User: My target is an OmpA-like domain-containing protein from Pseudomonadota: MHLVTRRAALSLALSGLAAPILAACQSGLTPAQIALLKQQGFELTSNGWEFGLSSKVLFGTNEATLAAGQRESIGQLARALLSVDIHRLRVEGHTDDYGTPDYNMALSHRRAQAVADALAAAGIPAGDMQVVGMGMSAPVEDNRSSAGRRENRRVAIIVSNQQ

The starting binder is a nanobody: QVQLQESGGGLVQAGGSLRLSCAASGRTSSLLAMGWYRQAPGKEREFVATITREGTTYYADSVKGRFTISRDNAKNTVYLQMNSLKPEDTAVYYCAAPTKPGILAWLTSELQDYWGQGTQVTVSS

How does it sit?

Advisor: All structures and binding effects here are computed, not measured. Numbering is sequential along each chain.

The binder leans on a mostly helical patch, chiefly through CDR3. Its Ile103 lies against target Gln40, Gln76 and Leu77, its Leu104 against a largely hydrophobic surface including target Phe51 and Leu53, and its Leu107 against target Ser73 and Gln76. Binder Tyr59 in CDR2 and Asp61 in the framework reach target Gln76 and Glu72, respectively.

User: Suppose Leu107Thr were present. Would the nanobody bind more poorly?

Advisor: No, it is predicted to bind better. Leucine only rests against target Ser73 and Gln76, whereas threonine hydrogen-bonds to Ser73, suggesting that a small hydroxyl-bearing side chain suits this polar spot. Binder Thr108 gains a hydrogen bond to target Gln70 and binder Leu111 meets target Val57, while binder Pro101 eases off target Gly41. This mutant becomes the working design.

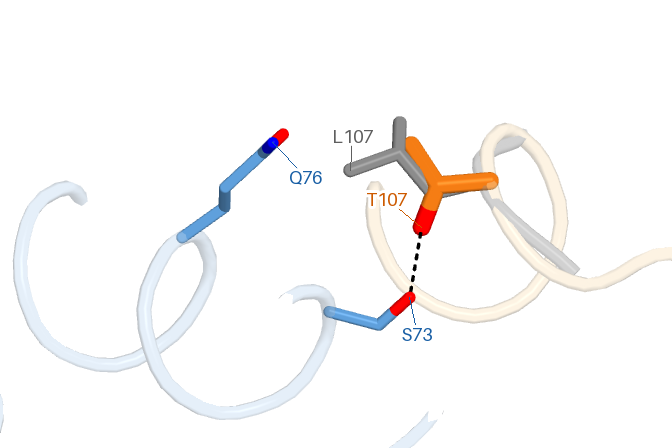
Leu107Thr beside target Ser73 and Gln76, with the old side chain gray, the new one orange and target residues blue. Only one of the repeated predictions is pictured each time, with dashes for its possible hydrogen bonds; the discussion ignores those that don't recur across predictions.

User: Does Trp106Tyr/Thr107Ile/Thr108Asn/Gln112Met retain less affinity than the working design?

Advisor: Yes, far less is predicted. Among these CDR3 edits, Ile107 replaces hydrogen bonding to target Ser73 with packing, Asn108 still bonds to target Gln70, and positions 106 and 112 make no lasting contact. Binder Leu104 also loses target Ile74. This mutant alone cannot single out a cause.

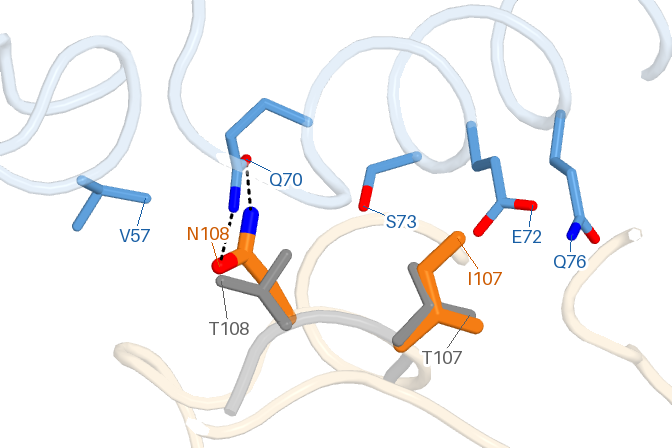
Thr107Ile and Thr108Asn near target Gln70, Ser73 and Gln76.

User: Is Thr107Ile alone expected to enhance or reduce affinity?

Advisor: It is expected to reduce it greatly. Isoleucine touches target Ser73 and Gln76, but the hydrogen bonding to Ser73 disappears. Binder Glu110 replaces Thr108 as the partner of target Gln70, and binder Asp61 stops packing against target Glu72. Nonpolar bulk seems a poor substitute for the hydroxyl.

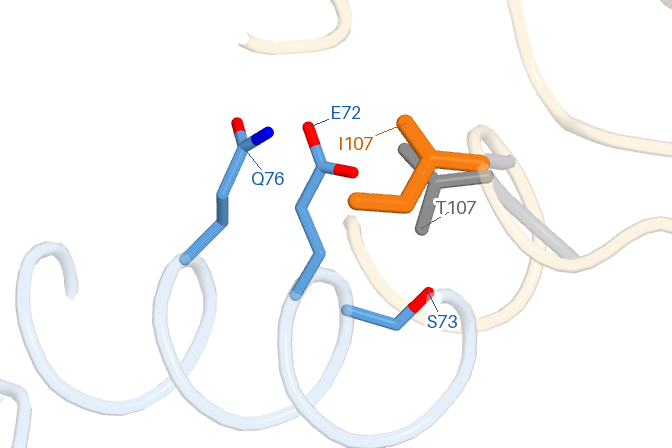
Thr107Ile with target Glu72, Ser73 and Gln76.

User: How should Gly102Asp rank against the working design?

Advisor: Far below it in predicted binding. This CDR3 glycine bonds backbone to backbone with target Gln39, and with aspartate no reliable pose emerges. The charge may be unwelcome, though there are no contacts to confirm that.

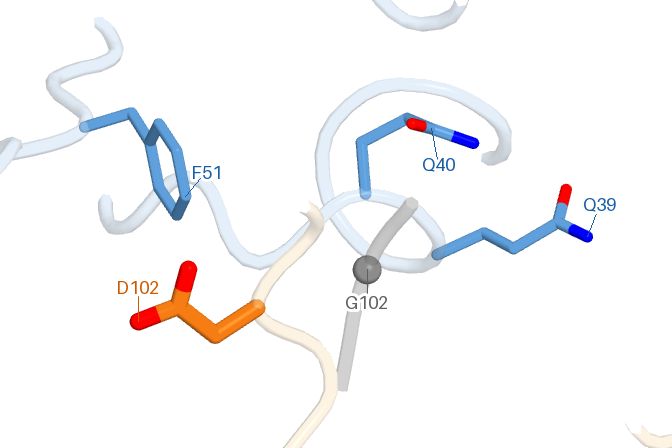
Gly102Asp near target Gln39, Gln40 and Phe51.

User: Comment on whether Tyr59Phe favours or disfavours binding.

Advisor: It does neither appreciably, by the prediction. Tyrosine makes a backbone hydrogen bond with target Gln76, while phenylalanine only grazes target Glu72 and Gln76, so that bond appears dispensable here. The working design keeps tyrosine.

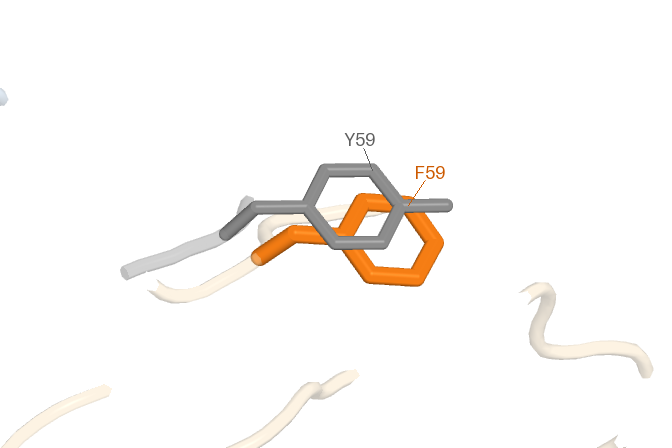
Tyr59Phe, with no target residue near enough to draw.

User: Suppose Pro101Leu/Ile103Tyr/Thr107Glu/Thr108Leu were present. Would binding be poorer?

Advisor: Yes, it is predicted to be much poorer. Binder Pro101 is marginal, but Ile103 sits against target Gln40 and Gln76, and the threonines bond to target Ser73 and Gln70. With all these changed, the binder cannot be placed confidently, and no single edit can be blamed.

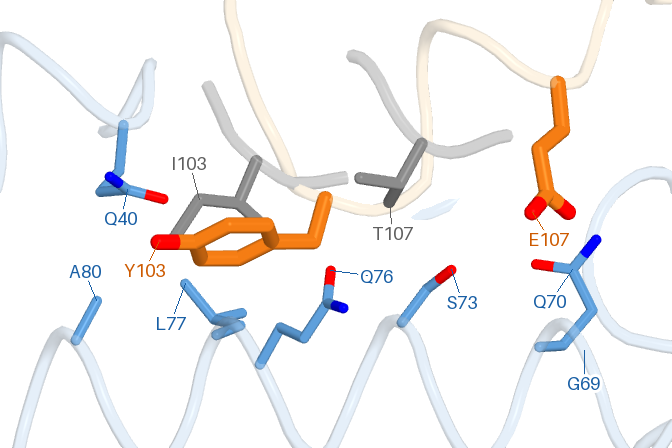
Ile103Tyr and Thr107Glu among target Gln40, Gln70, Ser73 and Gln76.

User: Does Tyr58Gln retain less affinity than the working design?

Advisor: Yes, its predicted affinity is lower. This CDR2 tyrosine just brushes target Gln40 and Gln76. Glutamine settles against Gln76, but binder Tyr59 loses its bond to that residue and binder Asp61 its packing on target Glu72. Those losses may outweigh the gain.

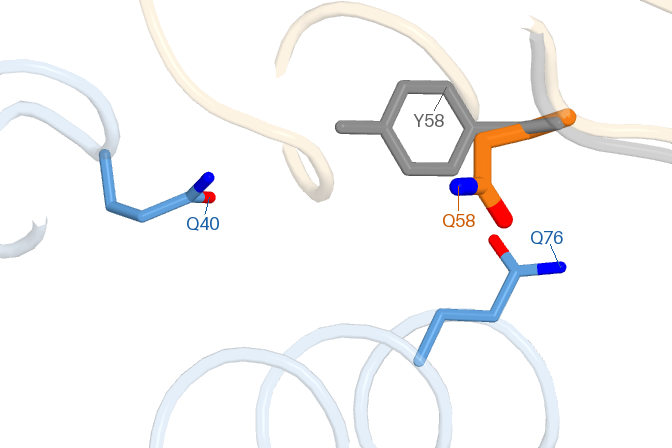
Tyr58Gln beside target Gln40 and Gln76.

User: Is Pro101Gly/Gly102Asn/Leu104Ile/Trp106Met expected to enhance or reduce affinity?

Advisor: It is expected to enhance it. Binder Asn102 lies against target Gln40, replacing glycine's backbone bond to target Gln39. Binder Ile104 keeps target Phe51, Ser73 and Leu77 and trades Ile74 for Leu53. Binder positions 101 and 106 give up only faint contacts. The loop may fit the hydrophobic surface better, but no edit can take the credit alone. All four join Thr107 in the working design.

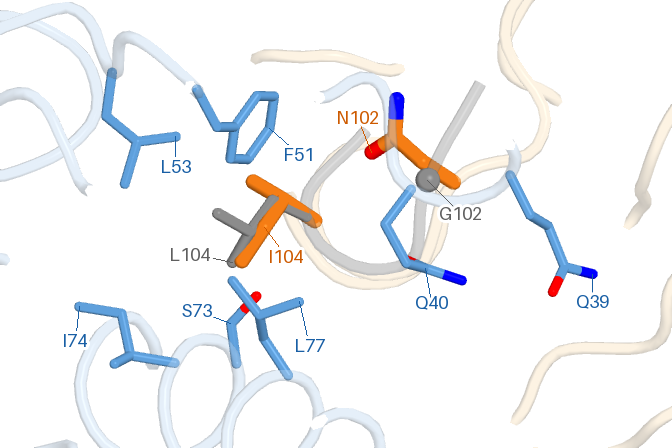
Leu104Ile and Gly102Asn with target Gln39, Gln40, Phe51, Leu53 and Ile74.

User: How should Ile103Trp rank against this working design?

Advisor: Far below it in modelled binding. Isoleucine nestles among target Gln40, Gln76 and Leu77, with a backbone hydrogen bond to Gln40. Tryptophan leaves no dependable pose, perhaps because its rings are too large for that space.

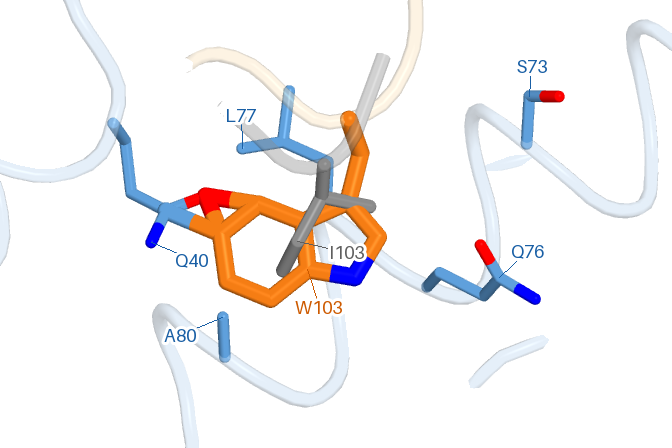
Ile103Trp among target Gln40, Gln76, Leu77 and Ala80.

User: Comment on whether Leu32Ile/Gly101Pro/Asn102Gly/Ile104Leu favours or disfavours binding.

Advisor: It strongly disfavours predicted binding. Binder Pro101 meets target Gly41, Gly102 swaps packing on target Gln40 for the backbone bond to Gln39, and Leu104 adds target Ile74. Position 32, in CDR1, makes no lasting contact either way. These contacts do not explain the drop.

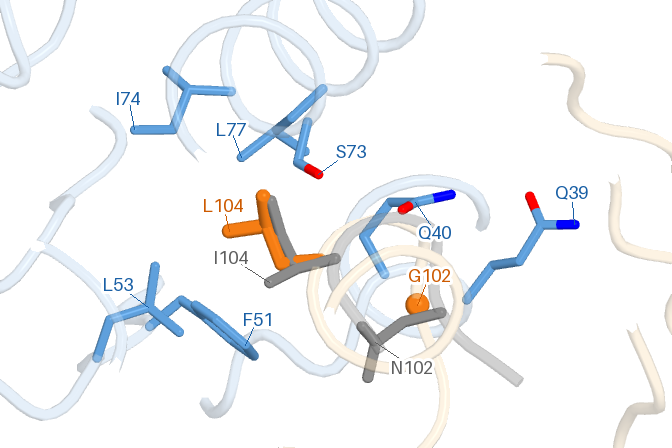
Ile104Leu and Asn102Gly with target Gln39, Gln40, Phe51 and Ile74.

User: Suppose Thr107Val were present. Would this be a poorer binder?

Advisor: Yes, a far poorer one in the prediction. Valine still touches target Ser73 and makes a backbone hydrogen bond there, but has a methyl in place of threonine's hydroxyl. Binder Thr108 loses its bond to target Gln70 and binder Asp61 its packing on target Glu72, although binder Asn102 gains target Phe51. Since valine and threonine are nearly the same shape, the hydroxyl is probably what matters.

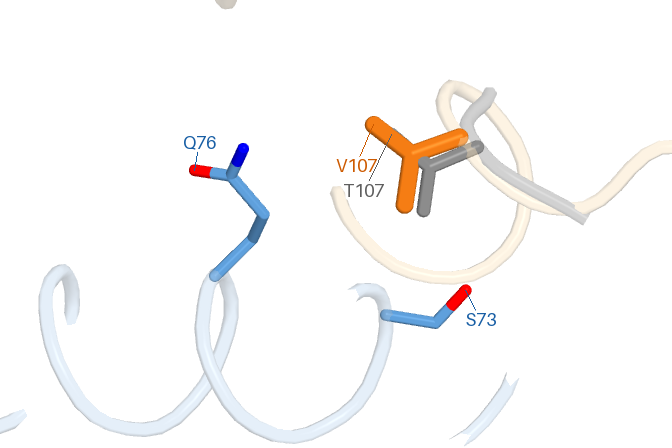
Thr107Val beside target Ser73 and Gln76.

User: Does Ile103Asp retain less affinity than the working design?

Advisor: Yes, its computed affinity is much lower, and its placement is uncertain. Aspartate would put a charge where isoleucine covers target Leu77 and the nearby glutamines, likely sacrificing hydrophobic packing and paying to shed water.

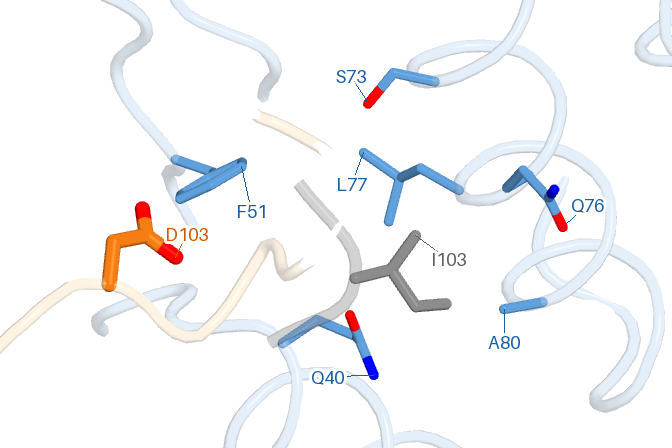
Ile103Asp laid onto the working design's pose, near target Gln40, Gln76 and Leu77.

User: Is Pro98Ala/Ile104Leu/Thr107Leu/Thr108Ile expected to enhance or reduce affinity?

Advisor: A large reduction is expected. The threonines' hydrogen bonds to target Ser73 and Gln70 give way to packing on target Ser73, Gln76 and Val57. Binder Leu104 trades target Leu53 for Ile74, binder Asp61 loses packing on target Glu72, and position 98 stays out of contact. The missing hydrogen bonds are a plausible cause, though not isolated here.

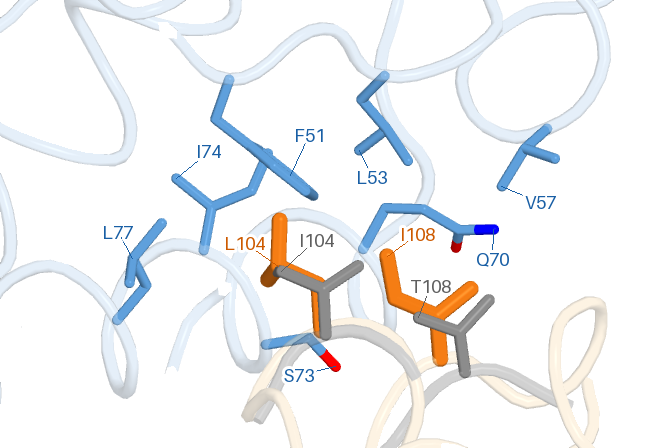
Ile104Leu and Thr108Ile with target Leu53, Val57, Gln70, Ser73 and Ile74.

User: How should Thr99Lys/Ile104Leu/Thr107Gln/Thr108Ile rank against the working design?

Advisor: Far below it in predicted binding, and in a different pose. Binder Gln107 leaves target Ser73 to touch Val57 and bond to Gln70, while Ile108 loses threonine's hydrogen bonds and merely skims target Val57. Binder Leu104 adds target Ile74, and position 99 stays uninvolved. Polarity alone may not suffice at 107, but the other edits cloud that inference.

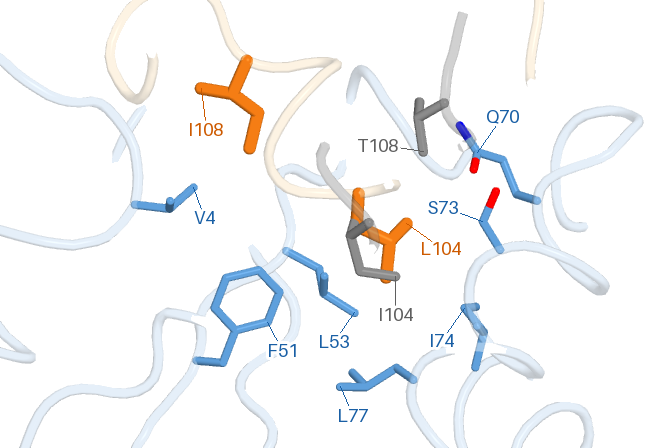
Ile104Leu and Thr108Ile near target Phe51, Gln70, Ser73 and Ile74.

User: Comment on whether Tyr58Gln/Ile103Arg/Thr107Tyr/Leu111Phe favours or disfavours binding.

Advisor: It is predicted to disfavour binding heavily, with no trustworthy pose. Larger side chains replace binder Ile103 at target Leu77, Thr107 at target Ser73 and Leu111 at target Val57, so crowding is possible. Tyr58Gln was also unfavourable alone in the earlier working design.

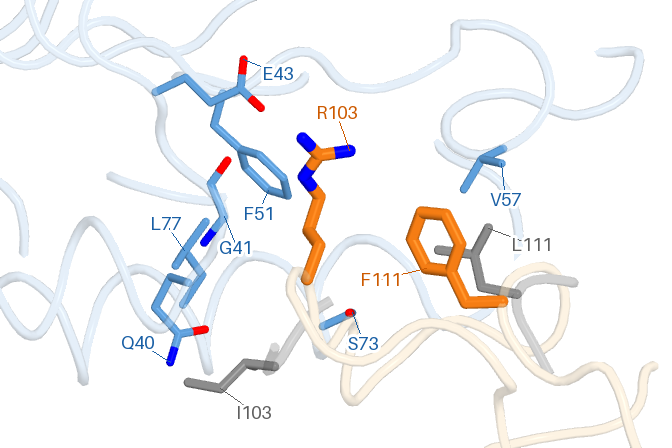
Ile103Arg and Leu111Phe laid onto the working design's pose, near target Gln40, Val57 and Leu77.

User: Suppose Asn102Ile/Thr107Leu/Glu110Thr/Leu111Ile were present. Would binding be poorer?

Advisor: Yes, far poorer as modelled, and no clear pose emerges. In the working design, Asn102 meets target Gln40, Thr107 target Ser73 and Leu111 target Val57, while Glu110 has no regular partner. Losing the hydroxyl at 107 may contribute, but the effects cannot be separated.

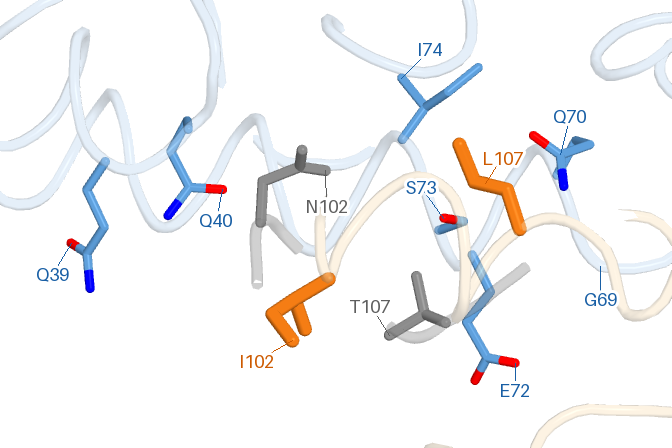
Thr107Leu and Asn102Ile laid onto the working design's pose, near target Gln39, Gln40, Gln70 and Ser73.

User: Which design is best overall?

Advisor: The one carrying Pro101Gly/Gly102Asn/Leu104Ile/Trp106Met/Leu107Thr: QVQLQESGGGLVQAGGSLRLSCAASGRTSSLLAMGWYRQAPGKEREFVATITREGTTYYADSVKGRFTISRDNAKNTVYLQMNSLKPEDTAVYYCAAPTKGNIIAMTTSELQDYWGQGTQVTVSS

It is predicted to bind far better than the start, with a confidently modelled interface.

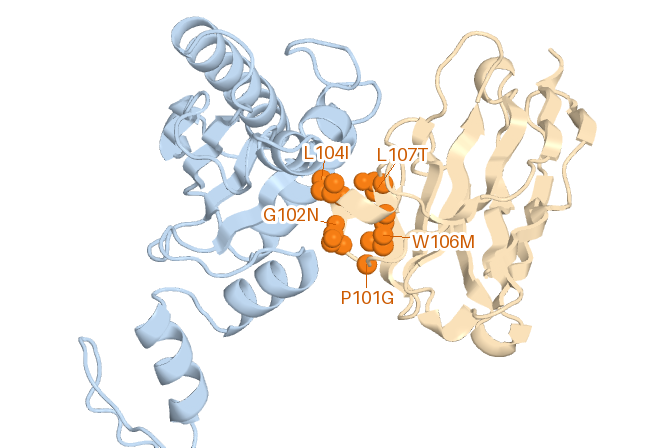
The final complex, target pale blue and binder pale orange, with side chains that differ from the start as orange spheres.

User: What does this target want from a binder?

Advisor: The predictions favour a CDR3 that pairs compact hydrophobic side chains with small hydroxyl-bearing ones. Binder Ile103 fits among target Gln40, Gln76 and Leu77, Ile104 covers target Phe51, Leu53 and Leu77, and Leu111 rests on target Val57. Binder Thr107 and Thr108 hydrogen-bond to the polar patch at target Ser73 and Gln70. The evidence is clearest for Ile103 and Thr107, since Asn102 and Ile104 are favoured only within a group of edits, and positions 108 and 111 are never changed alone.

In CDR2, the predictions prefer tyrosine to glutamine at 58 and tolerate phenylalanine at 59. They argue against aspartate at 102, bulky or charged residues at 103, and giving up the hydroxyl at 107, even for a side chain of matching shape.